Binder notes: a two-helix minibinder against a maltose acetyltransferase domain-containing protein

The target is the maltose acetyltransferase domain-containing protein from Lactiplantibacillus sp. 231-9, possibly a single domain of it.

Target sequence: MDEHTLDPTEFNKMKNGGWYDVADPEIARVMTQANQLTFKFNYGDQEMDPETVKQRLFGQADESNLVFGPIRMSTGINTFLGEGAMVNYDCDFMDHAKIEIGSRTLIGPRCQLITDYHPLHADSRQLGKMFTKPIKIGADCWRWRNHHGWRHAGKQNYRWCWCGRHPFLR

Starting binder sequence: SNFTEEEINALANIGVTVDFIERAIKEKYKKSVLLKHIEGMLEAFRDMKKDIDKSDFSKEAKELFAKFIKELEELLEEVKKM

Computed backbone of the complex, before any changes:
């Protein structure tokens, strides 16, 4: 019997989207570990090389994923990088819920991906709880438009995803 | 300068890519990983250049895009020598 046939833990409620208990001890441990791994990724570690830190920090990452610090992550293990996905500097992954980045997608610098929401009108039964929505990036690629319509560039289908202003103009 | 939105998107994509690869080389990512990415990115941008050259992009935008392609080609040669 696998775990999805059981009552969901607070961590799994948070990861898959919905209401969850902010004070849950498993969530606290996960976020503490993510803080420690993020510090090692951003500033280096005497015992672990950066590739090992990256692969321990993310829920899915491998050598094909070029990721630049500084990066902030809430859990790390809820972010999944597709083959060849790339992350530029100063990104904030508030990955309380699952964040999936598609293959060969370059996330531009200073992007904020936010999955955790503070309730505006929580009643007394929801005090101490937060709400999450997962994010999936990879369908909204930049497309070149010409007189013949919209096109993807090249056979590899690389995609560039920007948050806010285009960094080239800064 | 007043590039159109389409010119800005094209120039930003390739310009940020050049900066990204330059940093990836400094971060000492594996040669084989860098080669695969640079070659794939060059294929994509060369396809775009064919369309850009036939488009109503300004001369300045076309020249800058070509300059960035040349910079990526120079980075590719640098990585091959690693």
């Amino acid at each position: 019997m696998d775990e999805h046939t059981l009552d969901p833990t607070e961590f799994n409620k948070m990861k898959n989207g919905g209401w969850y208990d902010v004070a849950d001890p498993e969530i606290a441990r996960v976020m503490t570990q993510a803080n420690q791994l993020t510090f090692k990724f951003n500033y280096g570690d005497q015992e672990m090389d950066p590739e090992t830190v990256k692969q321990r920090l993310f829920g899915q990452a491998d050598e094909s994923n070029l990721v630049f610090g500084p990066i902030r992550m809430s859990t790390g293990i809820n972010t999944f990088l597709g083959e060849g996905a790339m992350v530029n500097y100063d990104c904030d992954f508030m990955d309380h819920a699952k964040i999936e980045i598609g293959s060969r997608t370059l996330i531009g610098p200073r992007c904020q991906l936010i999955t955790d929401y503070h309730p505006l009108h929580a009643d007394s039964r929801q005090l101490g709880k937060m709400f999450t929505k997962p994010i999936k990036i990879g369908a909204d690629c930049w497309r070149w438009r010409n007189h013949h319509g919209w096109r993807h560039a090249g056979k590899q289908n690389y995609r560039w995803c920007w948050c806010g202003r285009h960094p080239f103009l800064r | 300068s007043n590039f159109t939105e389409e010119e800005i998107n094209a120039l930003a994509n390739i310009g940020v890519t050049v900066d990204f690869i330059e940093r990836a080389i400094k971060e000492k990512y594996k040669k084989s990983v860098l080669l695969k990415h640079i070659e794939g990115m060059l294929e994509a941008f060369r396809d775009m250049k064919k369309d850009i050259d036939k488009s109503d992009f300004s001369k300045e935008a076309k020249e800058l895009f070509a300059k960035f392609i040349k910079e990526l080609e120079e980075l590719l040669e640098e990585v091959k020598k690693m």

The structures and binding effects described here are all computed by a structure prediction model; they are plausible guesses, and none has been measured.

The first mutant carries A10Y. A10 sits near the start of the binder's helix 1, where its small side chain only grazes the target's W142. The prediction hardly moves, and the template stays as it was. Y10 makes just a faint contact with the target's G149, while the binder's M48 picks up W160. The larger ring probably adds little because it finds no firm partner.

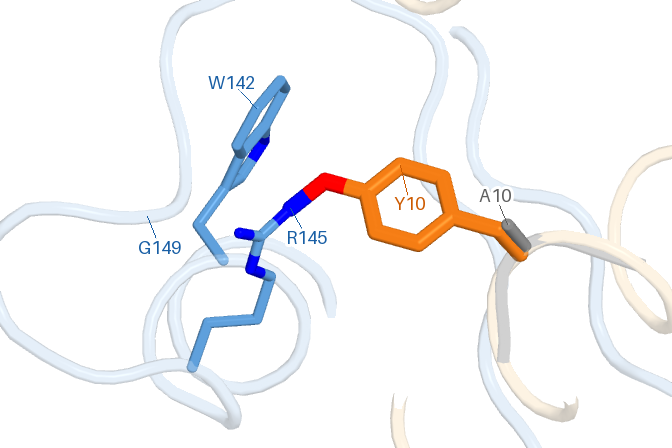
Close-up of A10Y beside the target's W142, R145 and G149, with the old side chain in gray, the new one in orange and the target's residues in blue. In every panel, a dashed line is a polar contact in that particular model; the discussion ignores those that don't recur across predictions.

Next come N13I/I21M, both in helix 1. N13 lies against the target's W160 and W162 and hydrogen-bonds to W162; I21 has no steady target contact. This mutant comes out ahead in the prediction, and both substitutions are carried forward. I13 gives up the hydrogen bond but now rests on W142 and W160, and M21 reaches L66. Greasy side chains likely suit these greasy neighbors, though the pair was changed together and the gain can't be assigned to either.

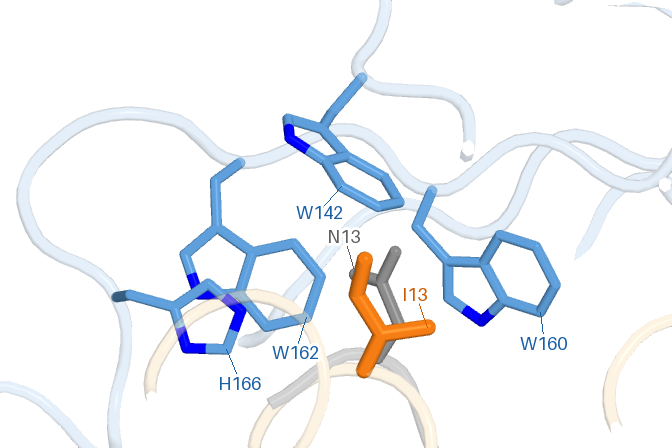
Close-up of N13I with the target's W142, W160, W162 and H166.

D47N follows, in the binder's helix 2. D47 has only light contact with the target's H152, A153 and G154. Predicted affinity is essentially unchanged, so D47 stays in the template. N47 settles against A153. The swap removes a negative charge but barely alters size, and with such loose contacts here the charge may matter little.

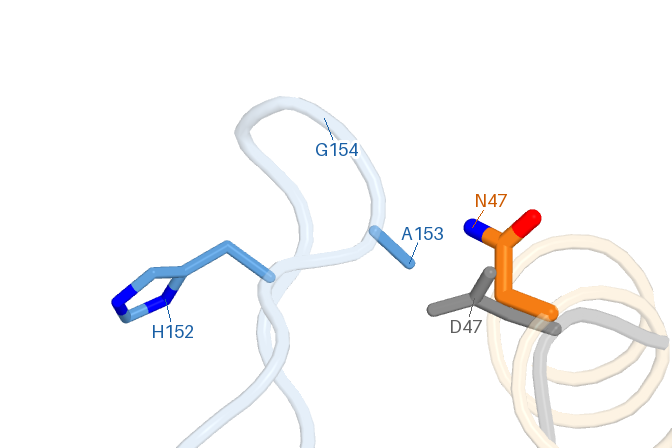
Close-up of D47N with the target's H152, A153 and G154.

M41F changes another helix 2 residue. M41 nestles against the target's M86 and Y158. Predicted affinity rises, and F41 joins the template. The new ring keeps both neighbors and adds W160, while the binder's V33 loses its contact with S64. A flat aromatic side chain plausibly fits well among aromatic residues, and since this is a lone substitution, the gain belongs to it.

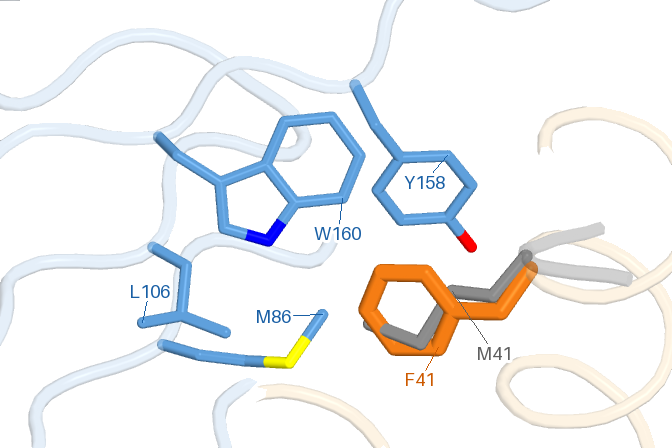
Close-up of M41F with the target's M86, L106, Y158 and W160.

The next mutant combines N9R, early in helix 1, with K50E in helix 2. N9 only brushes the target's R165 in the current template, and K50 touches nothing steadily. The prediction calls it level, and neither substitution is kept. R9 does lie against W142, but E50 still has no steady contact. One new contact at the edge may simply be too little to register.

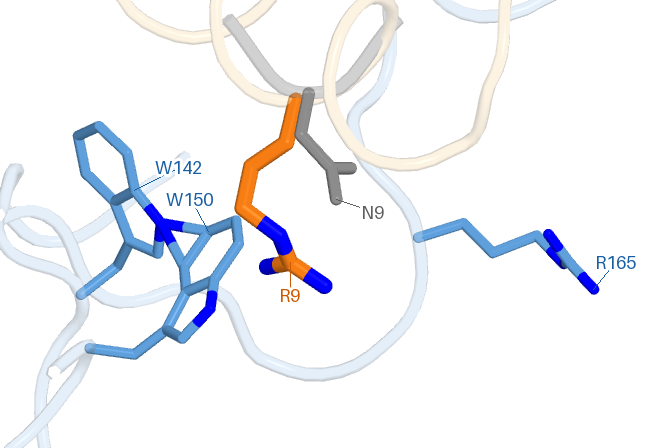
Close-up of N9R with the target's W142, W150 and R165.

Y29F tests the loop between the helices. Y29 rests on the target's L66 and F68, and its side chain hydrogen-bonds to the backbone of V67. The mutant is predicted to bind about as well as the template, which keeps Y29. F29 holds the same two greasy contacts and loses the hydrogen bond. The ring therefore seems to matter more here than its hydroxyl.

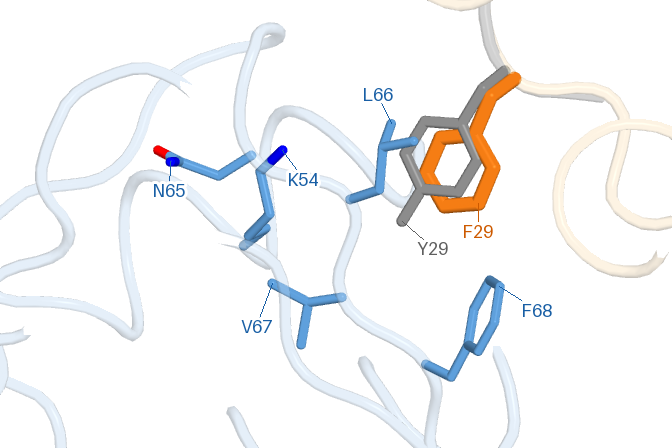
Close-up of Y29F with the target's K54, N65, L66, V67 and F68.

N9V/E43Q returns to position 9 and adds a helix 2 change. N9 still only skims the target's R165, and E43 has slight contact with Q156. This one comes out behind in the prediction, and the template is unchanged. V9 sits on W142 and H166, and Q43 on Q156, but the binder's I13 loses W142. V9 may be competing with I13 for that tryptophan; the two substitutions aren't separated, so the loss of E43's charge could also contribute.

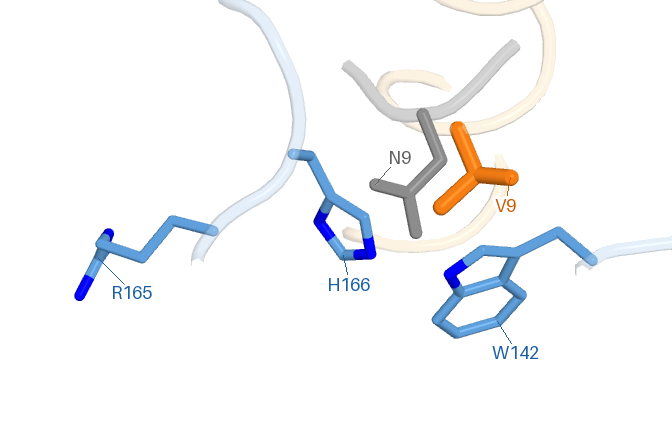
Close-up of N9V with the target's W142, R165 and H166.

F41Y puts a hydroxyl on the ring that M41F introduced. F41 packs among the target's M86, Y158 and W160. Predicted affinity falls sharply, and F41 remains. Y41 touches L106 and Y158 but loses M86 and W160, and the binder's F20 and M21 also lose contacts, with V87 and L66. The rings are nearly the same size, so the likely cost is a polar group placed in a mostly greasy spot.

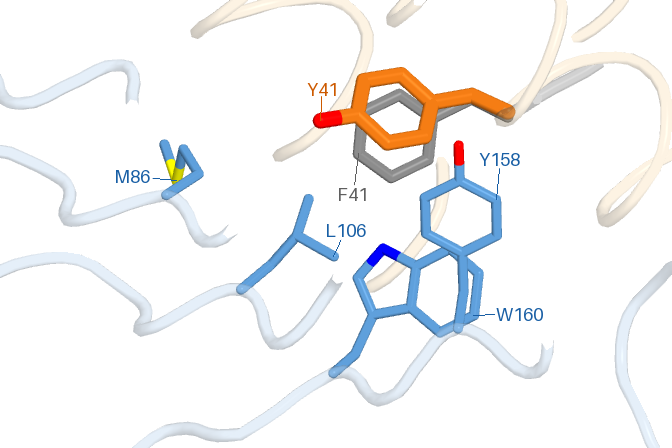
Close-up of F41Y with the target's M86, L106, Y158 and W160.

R23M/E27G/Y29I alters the end of helix 1 and the loop after it. R23 lies on the target's F68, with its side chain hydrogen-bonded to the backbone of G69; E27 also leans on F68; Y29 has the contacts described above. The mutant comes out behind, and all three original residues stay. M23 keeps F68 and adds Y89 but loses the hydrogen bond, G27 touches nothing steadily, and I29 keeps only L66. Lost contacts around F68 are a reasonable explanation, but the three changes can't be told apart.

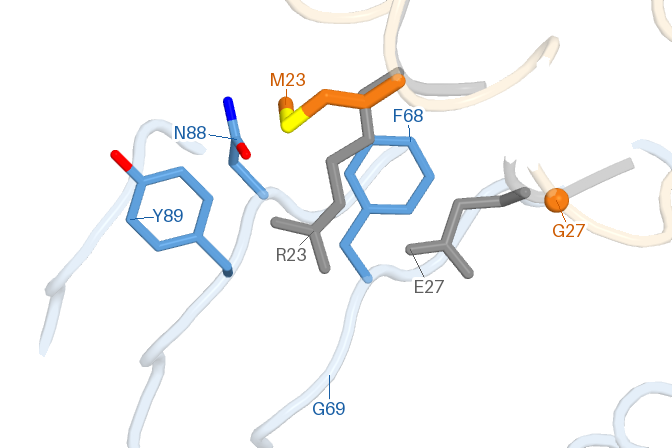
Close-up of R23M and E27G with the target's F68, G69, N88 and Y89.

A44G is a single change in helix 2, where A44 makes slight contact with the target's Q156 and Y158. Predicted affinity falls, and A44 stays. G44 only grazes A153 and G154. Elsewhere contacts shift both ways: the binder's N9, V16 and H37 gain some, while I13 loses W162. Glycine tends to loosen a helix, which may outweigh those gains.

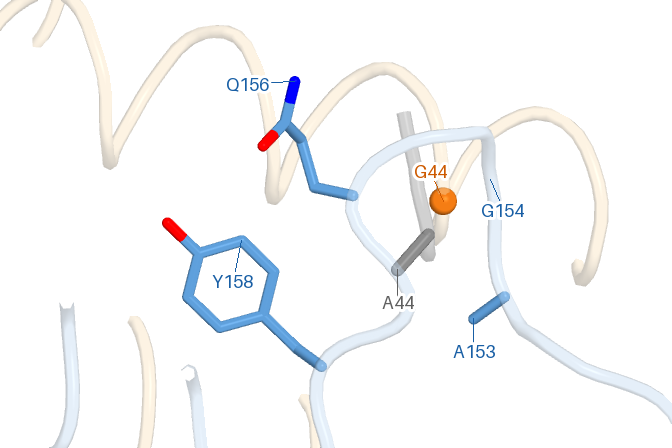
Close-up of A44G with the target's A153, G154, Q156 and Y158.

A10Y is tried again, now on a template that carries I13, M21 and F41. Here A10 just reaches the target's W144. This time the mutant ranks behind the template, and A10 is retained. Y10 does pack against W144, but the binder's I52 loses that same tryptophan and D51 loses N146. The bulky ring may be crowding out contacts that were already there.

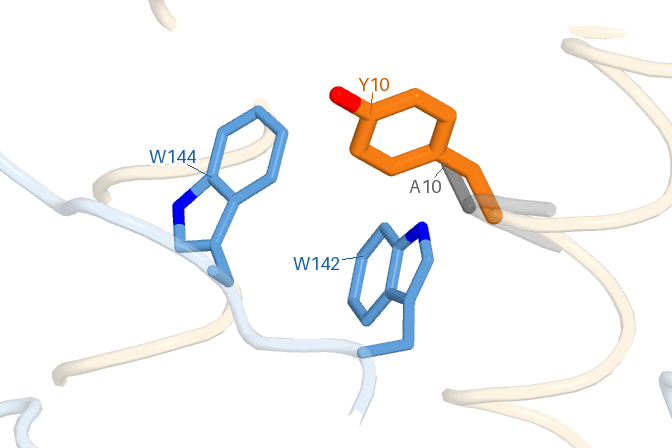
Close-up of A10Y with the target's W142 and W144.

H37N/F41Y pairs two neighboring helix 2 positions. H37 is heavily engaged: it lies on the target's L66, G84 and M86, and its side chain hydrogen-bonds to Y158 and to the backbone of S64. F41 is in the pocket already described. The mutant falls far behind in the prediction, and neither change is kept. The model no longer places the binder reliably, so there are no new contacts to read. F41Y was already very costly alone, so the share due to H37N is unknown.

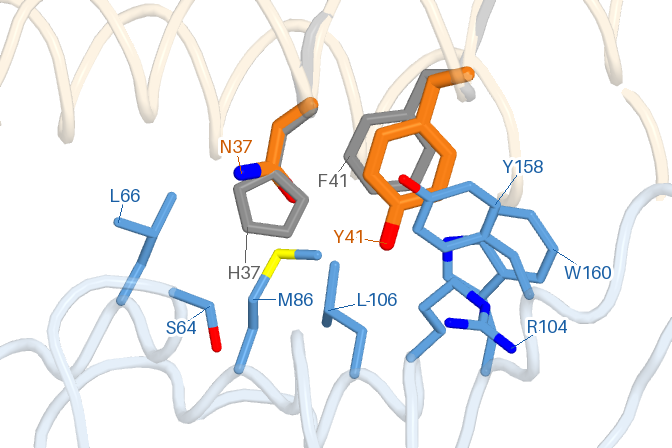
H37N and F41Y laid onto the earlier design's pose, with the target's S64, L66, M86, R104, L106, Y158 and W160.

I13M/G40E changes one residue in each helix. I13 now touches the target's W142, W160 and W162, while G40 makes light contact with Y158. The pair comes out behind, and the template stands. E40 gains a salt bridge with R104 and a hydrogen bond to Y158, yet M13 keeps only W160, and the binder's F20 and M21 both lose L66. New polar contacts apparently don't repay the greasy ones lost, though the two changes aren't separated.

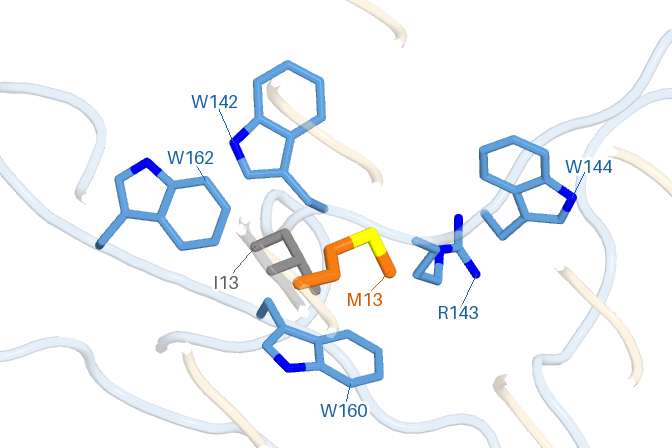
Close-up of I13M with the target's W142, R143, W144, W160 and W162.

E5D/A10I/I13L makes three conservative changes in helix 1. E5 has no steady target contact, A10 just meets the target's W144, and I13 sits among the three tryptophans. Predicted affinity falls, and none is adopted. L13 keeps all three tryptophans, I10 gains W142 and W144, and D5 still touches nothing. The contacts don't explain this result.

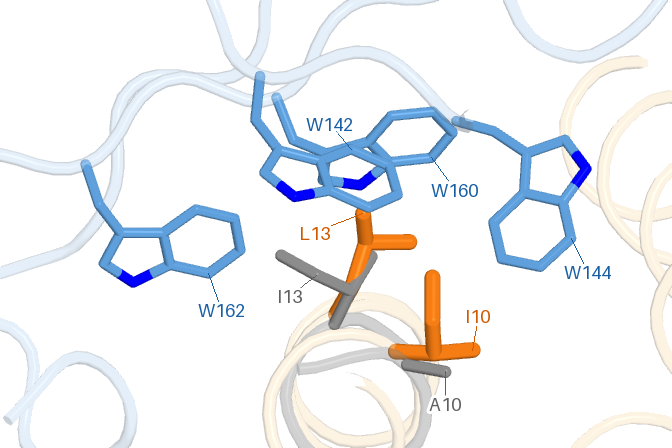
Close-up of I13L and A10I with the target's W142, W144, W160 and W162.

N9R/K28G/A44V brings one change each to helix 1, the loop and helix 2. N9 brushes the target's R165, K28 has no steady contact, and A44 lightly meets Q156 and Y158. The mutant comes out ahead, and all three substitutions enter the template. R9 lies on W142, V44 packs against W144, and G28 touches nothing. The binder's D47 gains a hydrogen bond to W144 as D51 loses its own. Added greasy bulk at 44 may help, but the trio's gain can't be divided.

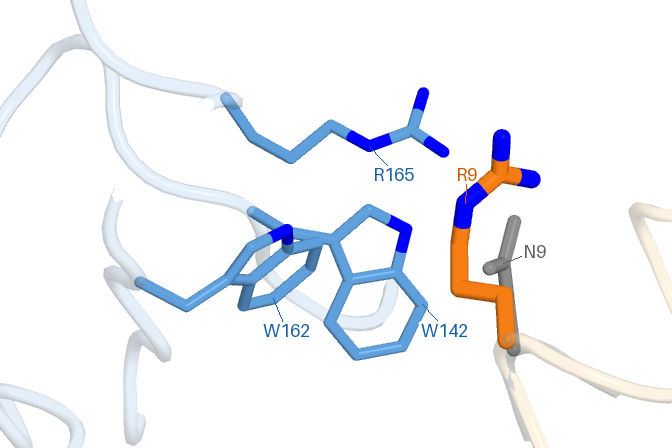
Close-up of N9R with the target's W142, W162 and R165.

That last mutant is the overall best, predicted to bind far better than the starting design. It carries N9R, N13I, I21M, K28G, M41F and A44V.

Final binder sequence: SNFTEEEIRALAIIGVTVDFMERAIKEGYKKSVLLKHIEGFLEVFRDMKKDIDKSDFSKEAKELFAKFIKELEELLEEVKKM

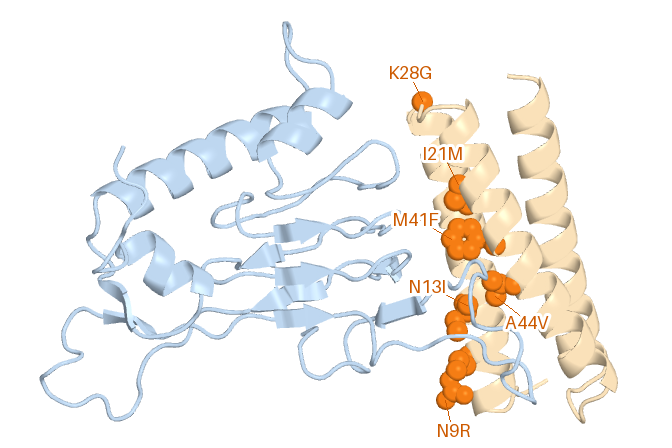
The whole final complex, with the target in pale blue, the binder in pale orange and the side chains that differ from the start as orange spheres.

What this target seems to want, going by the predictions, is a greasy, aromatic-friendly face with a few well-placed polar groups. Position 41 gives the clearest lesson: phenylalanine is favored over methionine, and tyrosine is strongly disfavored. Position 13 faces W142, W160 and W162, and isoleucine is the favored choice so far; methionine and leucine appeared only in losing combinations, so the case against them is weaker. At 44, glycine is disfavored on its own, while valine came in with a winning trio. Position 10 is best left small, since tyrosine gained nothing once and cost affinity later.

At position 9, arginine was neutral in one pairing and part of the winning trio, so its own value is open. H37, F20 and R23 hold many contacts and are sensible to keep, as are K30 and K36, which pair with the target's acidic E63 and E83. Y29 needs its ring more than its hydroxyl, and D47 tolerated loss of its charge in an earlier template. The predictions advise against polar groups in the pocket around F41, glycine within the helices, and new contacts bought at the expense of the tryptophans.